An antibody for this site on YabA, a replication initiation control protein from Streptococcus mutans serotype c, had to meet two kinds of chemistry at once. Aromatic side chains offered nonpolar surface to cover, but among them lay acidic groups, mostly in loops, which are costly to bury without polar partners.

Target: MDKKDLFDVFDGFSQNLMETLAEAEALKKQVQDLVEQNASLRLENDKLRDRLSHFSQMEESDPSSKAISSRKENLENIYEDGFHICTFFYGQRRENNEDCAFCMELLYRE

Starting antibody Fv: VH: QVQLVQSGAEVKKPGASVKVSCKGSGYNIKYYYLHWVRQAPGQRLEWIGEIAYVGNIIRYNQKFKGRVTLTVDISASTAYMELSSLRSEDTAVYYCARLKSKYYEFDIWGQGTLVTVSS VL: DVVMTQSPLSLPVTPGEPASISCRSSQSLVHSKRGNLLNWYLQKPGQSPQLLIYGASNRASGVPDRFSGSGSGTDFTLKISRVEAEDVGVYYCMQSRRLPYTFGQGTKVEIK

The structures were predictions, and every binding outcome was inferred from them without measurement. H: and L: mark heavy- and light-chain residues, and unprefixed residues belong to YabA. Numbering runs sequentially along each chain. Each candidate was made from the best design so far and compared with it.

## Candidate 1

H:N28→D, in CDR-H1, gave a far poorer predicted binder. The asparagine had hydrogen-bonded to E98, with a backbone bond as well. The edited antibody could not be placed reliably, plausibly because aspartate brought a negative charge to that glutamate.

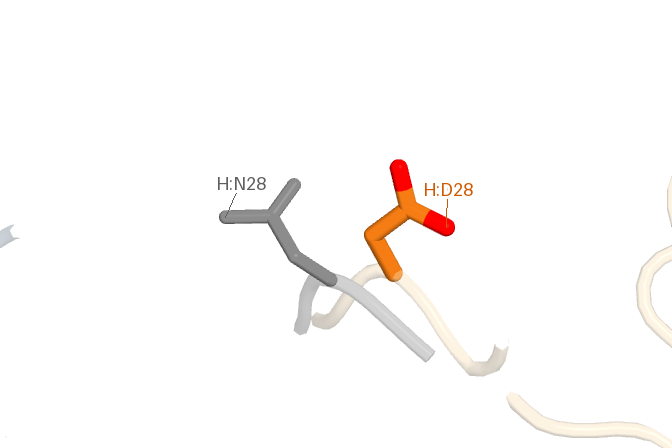
H:N28→D, overlaid on the new pose with no target residue near enough to draw; close-ups show old side chains in gray, new ones in orange and target residues in blue. Each close-up shows one of several predicted models, with close polar atoms joined by dashes; the text counts only contacts that most of the models share.

## Candidate 2

H:Y27→K was expected to reduce affinity. The tyrosine had grazed E98, and lysine only brushed E95. Despite new contacts elsewhere, H:N28 lost its backbone bond to E98, and H:Y31 its hydrogen bonds to H84 and the E95 backbone, suggesting that the tyrosine helped position CDR-H1.

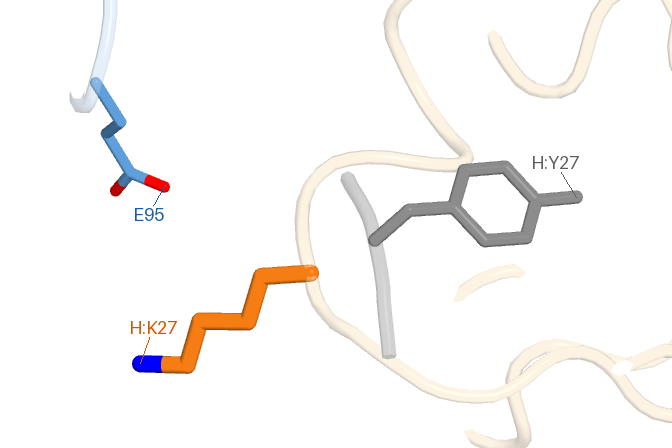
H:Y27→K overlaid near E95.

## Candidate 3

Together, H:Y33→F, H:N56→S and H:K102→S lowered predicted affinity sharply. H:Y33 had rested on A101, F102 and E105 and hydrogen-bonded to E105, while H:K102 lay against M104 and Y108. H:N56 had no consistent partner. No dependable complex emerged, and no single edit could be blamed.

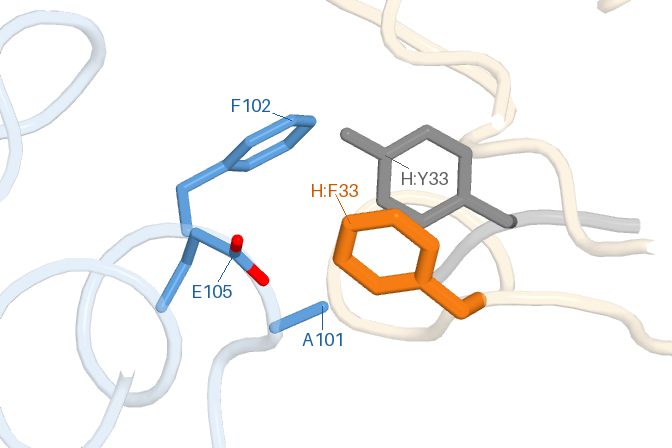
H:Y33→F with A101, F102 and E105.

## Candidate 4

L:S32→R, in CDR-L1, made a much poorer predicted binder. Serine had nestled against E110, with side-chain and backbone hydrogen bonds. The new pose was uncertain; despite its complementary charge, arginine may have been too long for that arrangement.

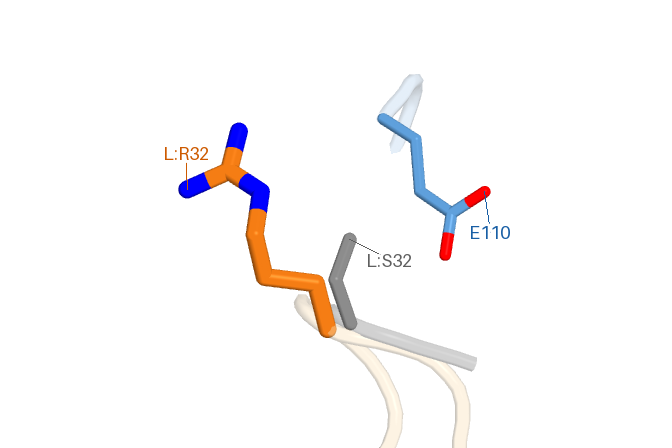
L:S32→R beside E110.

## Candidate 5

H:V54→W, in CDR-H2, was expected to reduce affinity greatly. Valine had fitted against F88, F89 and F102. With tryptophan there was no convincing pose, perhaps because this aromatic cluster left too little room for a large ring.

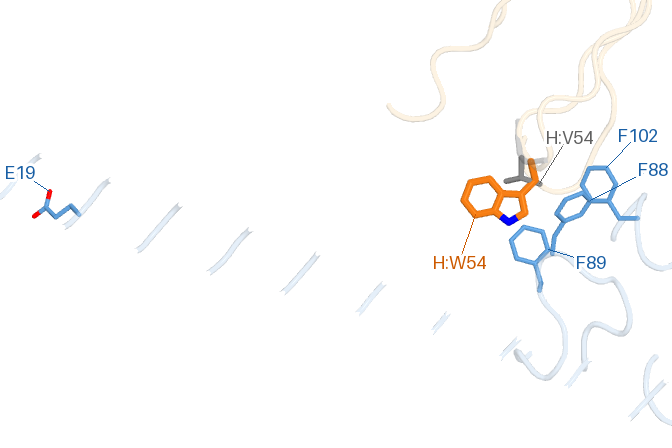
H:V54→W with E19, F88, F89 and F102.

## Candidate 6

Predicted binding fell steeply with H:S101→T in CDR-H3. Serine had sat against A101 and M104 on a target helix. Threonine's branch next to the backbone may have fitted awkwardly, though the complex was too uncertain to show this.

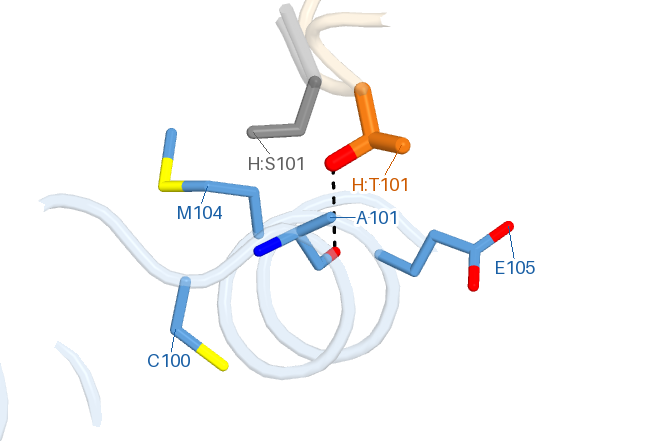
H:S101→T with C100, A101, M104 and E105.

## Candidate 7

H:Y103→D, also in CDR-H3, produced a better predicted binder and was carried forward. Neither residue touched YabA consistently, so the contacts did not explain the gain.

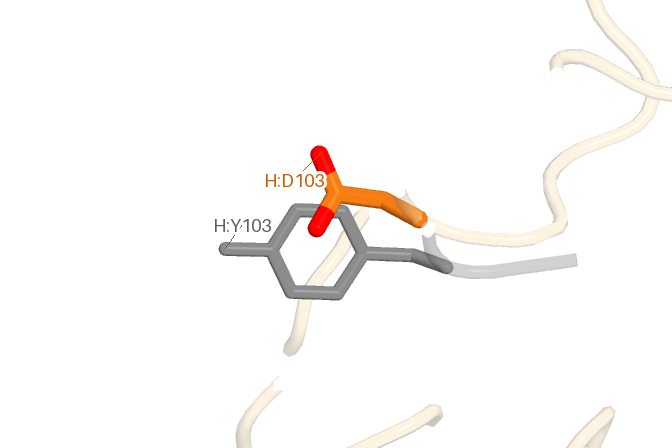
H:Y103→D, with no target residue in drawing range.

## Candidate 8

L:S32→Y was expected to weaken binding severely. Serine's hydrogen bonds with E110 gave way to an unreliable pose. Tyrosine retained a hydroxyl, but probably held it too far from the backbone to replace serine's.

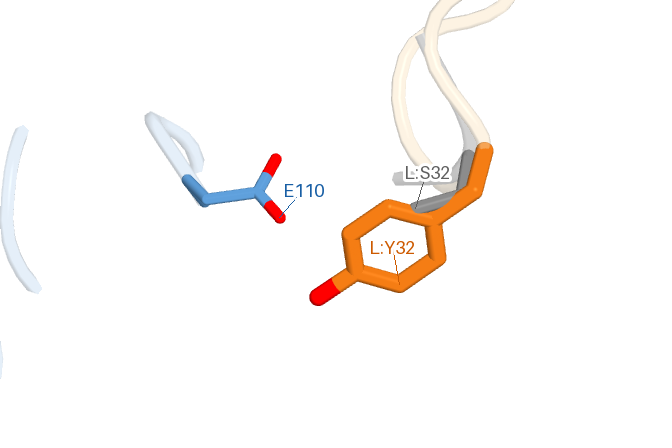
L:S32→Y overlaid beside E110.

## Candidate 9

L:Y101→F, in CDR-L3, left predicted affinity about the same and was not kept. Neither ring had a steady target partner. The hydrogen bond from H:Y33 to E105 disappeared, suggesting that this bond alone was not decisive.

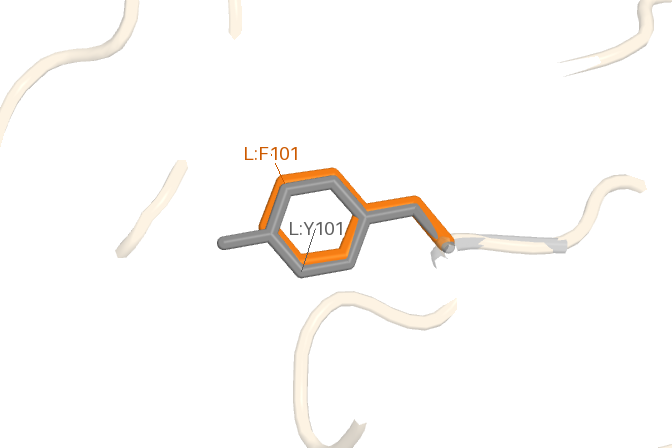
L:Y101→F, with no target residue close enough to show.

## Candidate 10

With H:V54→Y, the antibody was a far poorer predicted binder. Of valine's three phenylalanine partners, tyrosine kept only F89. Other contacts shifted too, and salt bridges gained from H:K30 to E95 and H:R59 to E105 did not compensate. Again, a compact side chain seemed to suit the cluster.

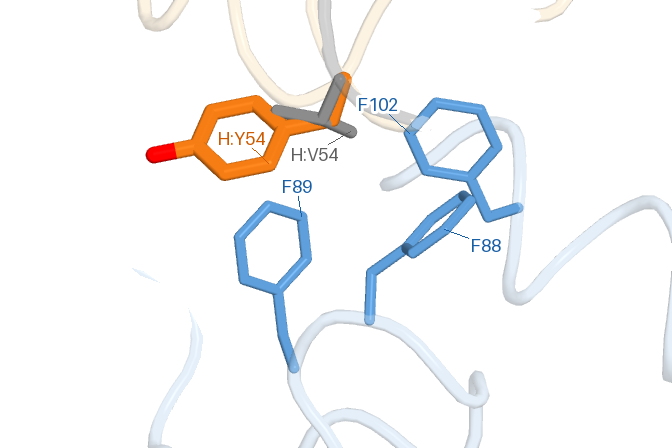
H:V54→Y with F88, F89 and F102.

## Candidate 11

L:K33→W brought a large drop in expected affinity. Lysine had leaned on Y108 while lying near the like charge of K72. Removing that repulsion might have helped, but the antibody had no reliable placement, leaving the loss unexplained.

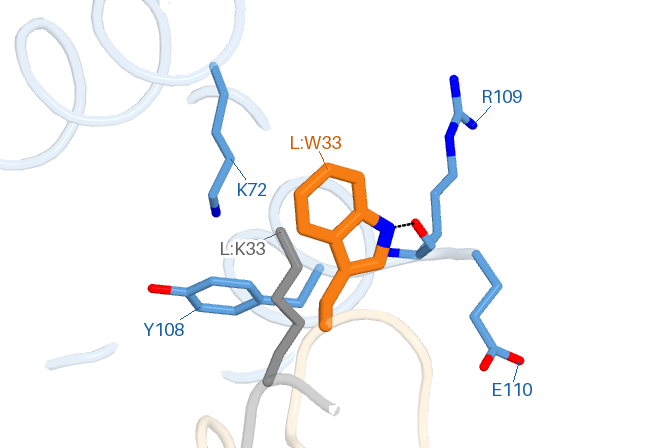
L:K33→W with K72, Y108, R109 and E110.

## Candidate 12

Combining H:I29→F, H:Y31→H and H:G55→P yielded a much poorer predicted binder. H:Y31 had contacted H84, F89, E98 and C100 and hydrogen-bonded to H84 and the backbones of E95 and A101. H:G55 had only skimmed F88, and H:I29 had no regular contact. Losing the tyrosine was a plausible cause, but the pose was unresolved, and either other edit could have distorted a loop.

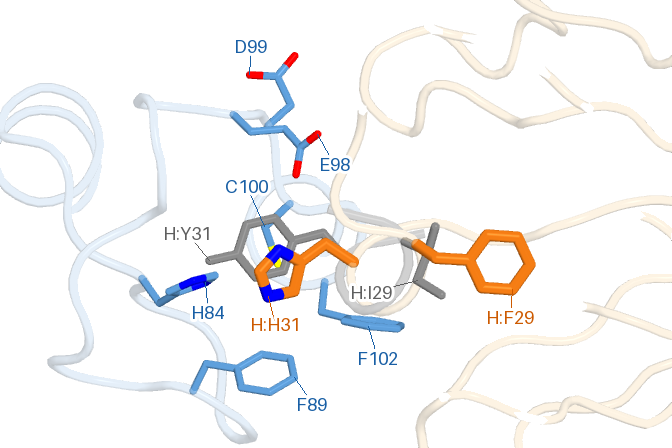
H:Y31→H and H:I29→F overlaid near H84, F89, E98, D99, C100 and F102.

## Candidate 13

H:Y33→M was expected to reduce affinity substantially. No trustworthy pose remained. Flexible methionine presumably could not reproduce the ring's flat packing on A101, F102 and E105, and it also lacked the hydroxyl.

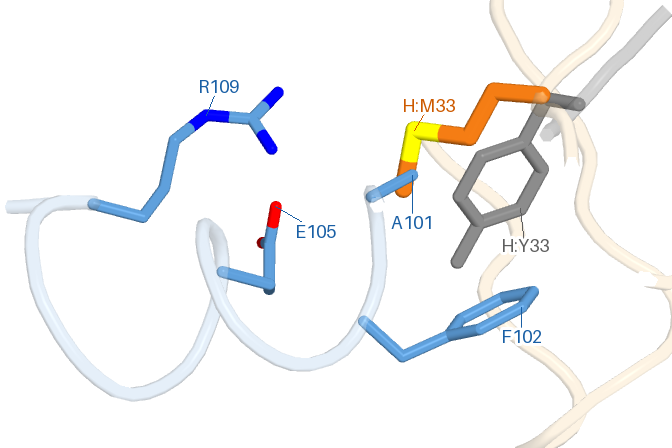
H:Y33→M with A101, F102, E105 and R109.

## Candidate 14

H:I57→W, in CDR-H2, made a poorer predicted binder. Isoleucine had touched F88 and F102, whereas tryptophan held no steady contact, and H:Y33 lost its hold on E105. New polar contacts to E95, E98 and E105 apparently did not repay the lost packing.

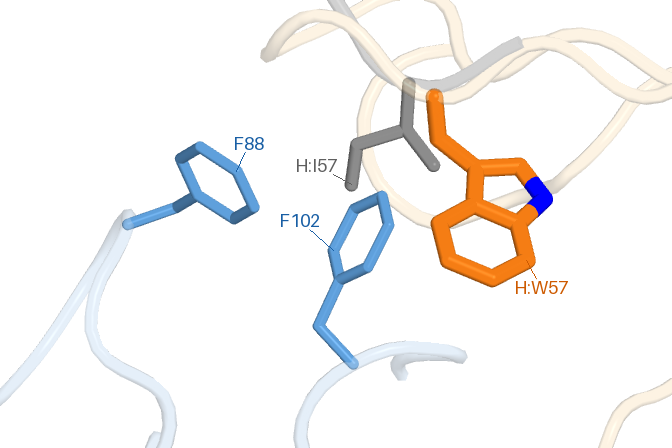
H:I57→W with F88 and F102.

## Candidate 15

Predicted affinity dropped greatly with L:H31→I, L:S32→R and L:K33→Y. The first two positions had engaged E110 and the third Y108; afterward, the binding mode was uncertain. The arginine edit had been damaging alone, but its share here could not be separated.

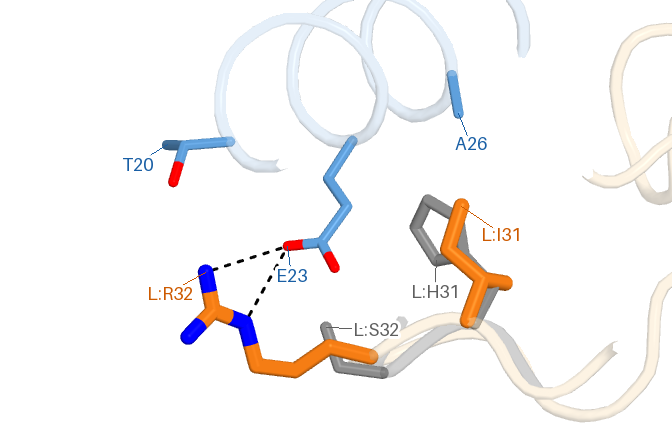
L:S32→R and L:H31→I overlaid near T20, E23 and A26.

## Candidate 16

H:Y53→F, H:N56→D and H:Y104→L were together expected to enhance affinity, and all were carried forward. Only H:Y104 had reached the target, glancing off E105, and none of the replacements made steady contact. L:H31 gained packing against Y108, so the benefit may have been indirect, with no edit individually responsible as far as could be told.

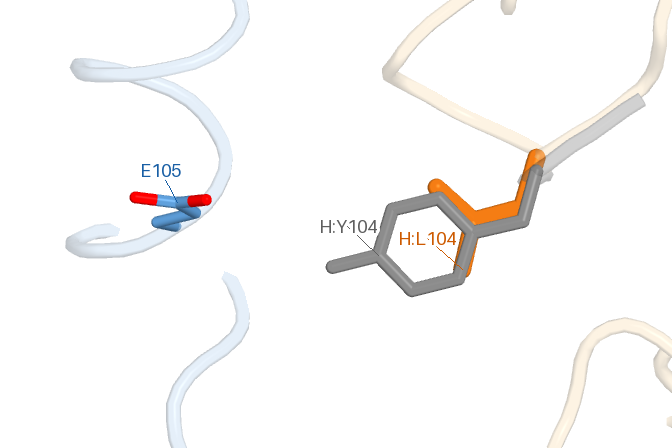
H:Y104→L near E105.

## Candidate 17

H:I58→A, H:L104→R and H:E105→S gave a comparable predicted binder and were not retained. These positions had no lasting target contacts before or after. H:I57 lost contact with F102 and L:H31 with Y108, at no evident net cost.

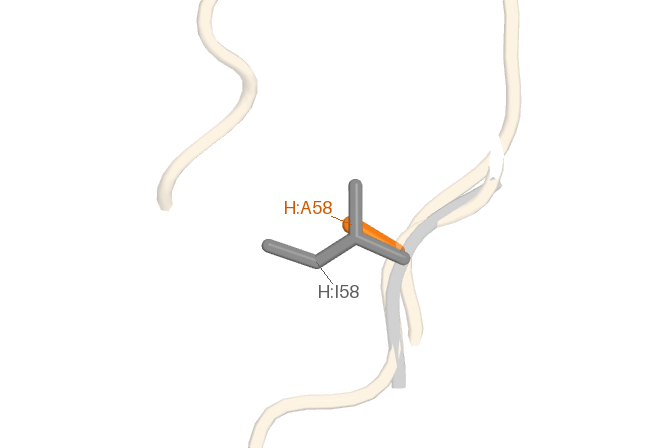
H:I58→A, with no target residue near enough to draw.

## Candidate 18

Expected affinity was essentially unchanged by H:S101→H, L:S32→N and L:K33→W, which were not kept. Histidine preserved packing on A101 and M104 and added E105. Asparagine stayed against E110, keeping only the backbone hydrogen bond. Tryptophan lay against K72, Y108 and E110 without lysine's repulsion. That same edit had been very damaging alone in an earlier design, so its effect seemed to depend on context. Histidine's fit also argued against a simple size limit at H:101.

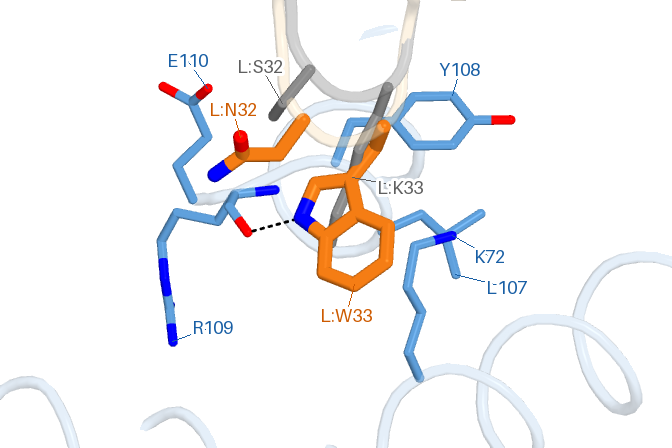
L:K33→W and L:S32→N with K72, L107, Y108, R109 and E110.

## Candidate 19

H:N28→T gave a slightly better predicted binder and was kept. Threonine gave up packing on E98 but preserved the hydrogen bonds to it and added one to E95, while H:Y31 gained contact with R94. A neutral hydrogen-bond donor appeared to suit this acidic loop, where aspartate had not.

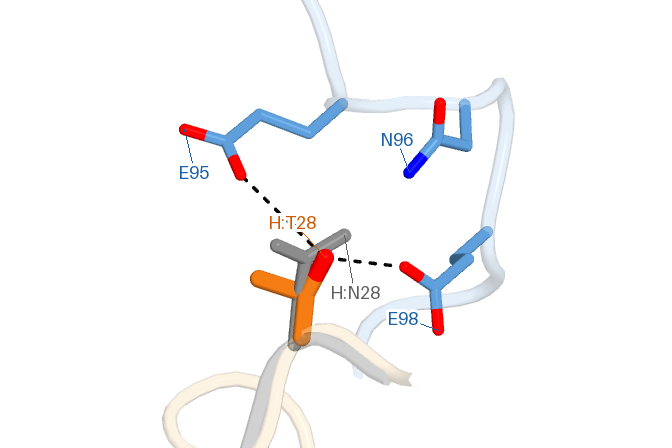
H:N28→T with E95, N96 and E98.

## The resulting design

Candidate 19 was the best overall and a far better predicted binder than the start. It carried H:N28→T, H:Y53→F, H:N56→D, H:Y103→D and H:Y104→L.

Final sequence: VH: QVQLVQSGAEVKKPGASVKVSCKGSGYTIKYYYLHWVRQAPGQRLEWIGEIAFVGDIIRYNQKFKGRVTLTVDISASTAYMELSSLRSEDTAVYYCARLKSKDLEFDIWGQGTLVTVSS VL: DVVMTQSPLSLPVTPGEPASISCRSSQSLVHSKRGNLLNWYLQKPGQSPQLLIYGASNRASGVPDRFSGSGSGTDFTLKISRVEAEDVGVYYCMQSRRLPYTFGQGTKVEIK

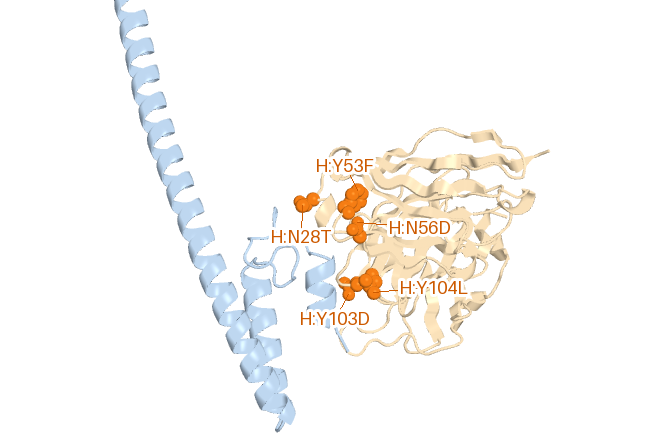
The final complex, with YabA in pale blue, the antibody in pale orange and side chains changed from the start as orange spheres.

## What the predictions favored

At the acidic loop, the predictions favored a small neutral donor at H:28 for E95 and E98. Tyrosines at H:31 and H:33 carried much of the central interface, combining ring packing with hydrogen bonds, although H:31 was never edited alone. The F88, F89 and F102 cluster was best served by aliphatic valine at H:54 and isoleucine at H:57. Toward the target's C-terminus, H:S101 and H:K102 covered M104, L:K33 and its neighbors covered Y108, and E110 was held by a small polar residue at L:32 and a salt bridge from L:R97.

The models disfavored negative charge at H:28, methionine at H:33, lysine at H:27, large aromatics at H:54 or H:57, and long or bulky residues at L:32. Threonine at H:101 and tryptophan at L:33 were also poor as lone edits. The clearer predicted gains came from preserving the main contacts while editing nearby heavy-chain loop positions that scarcely met the target.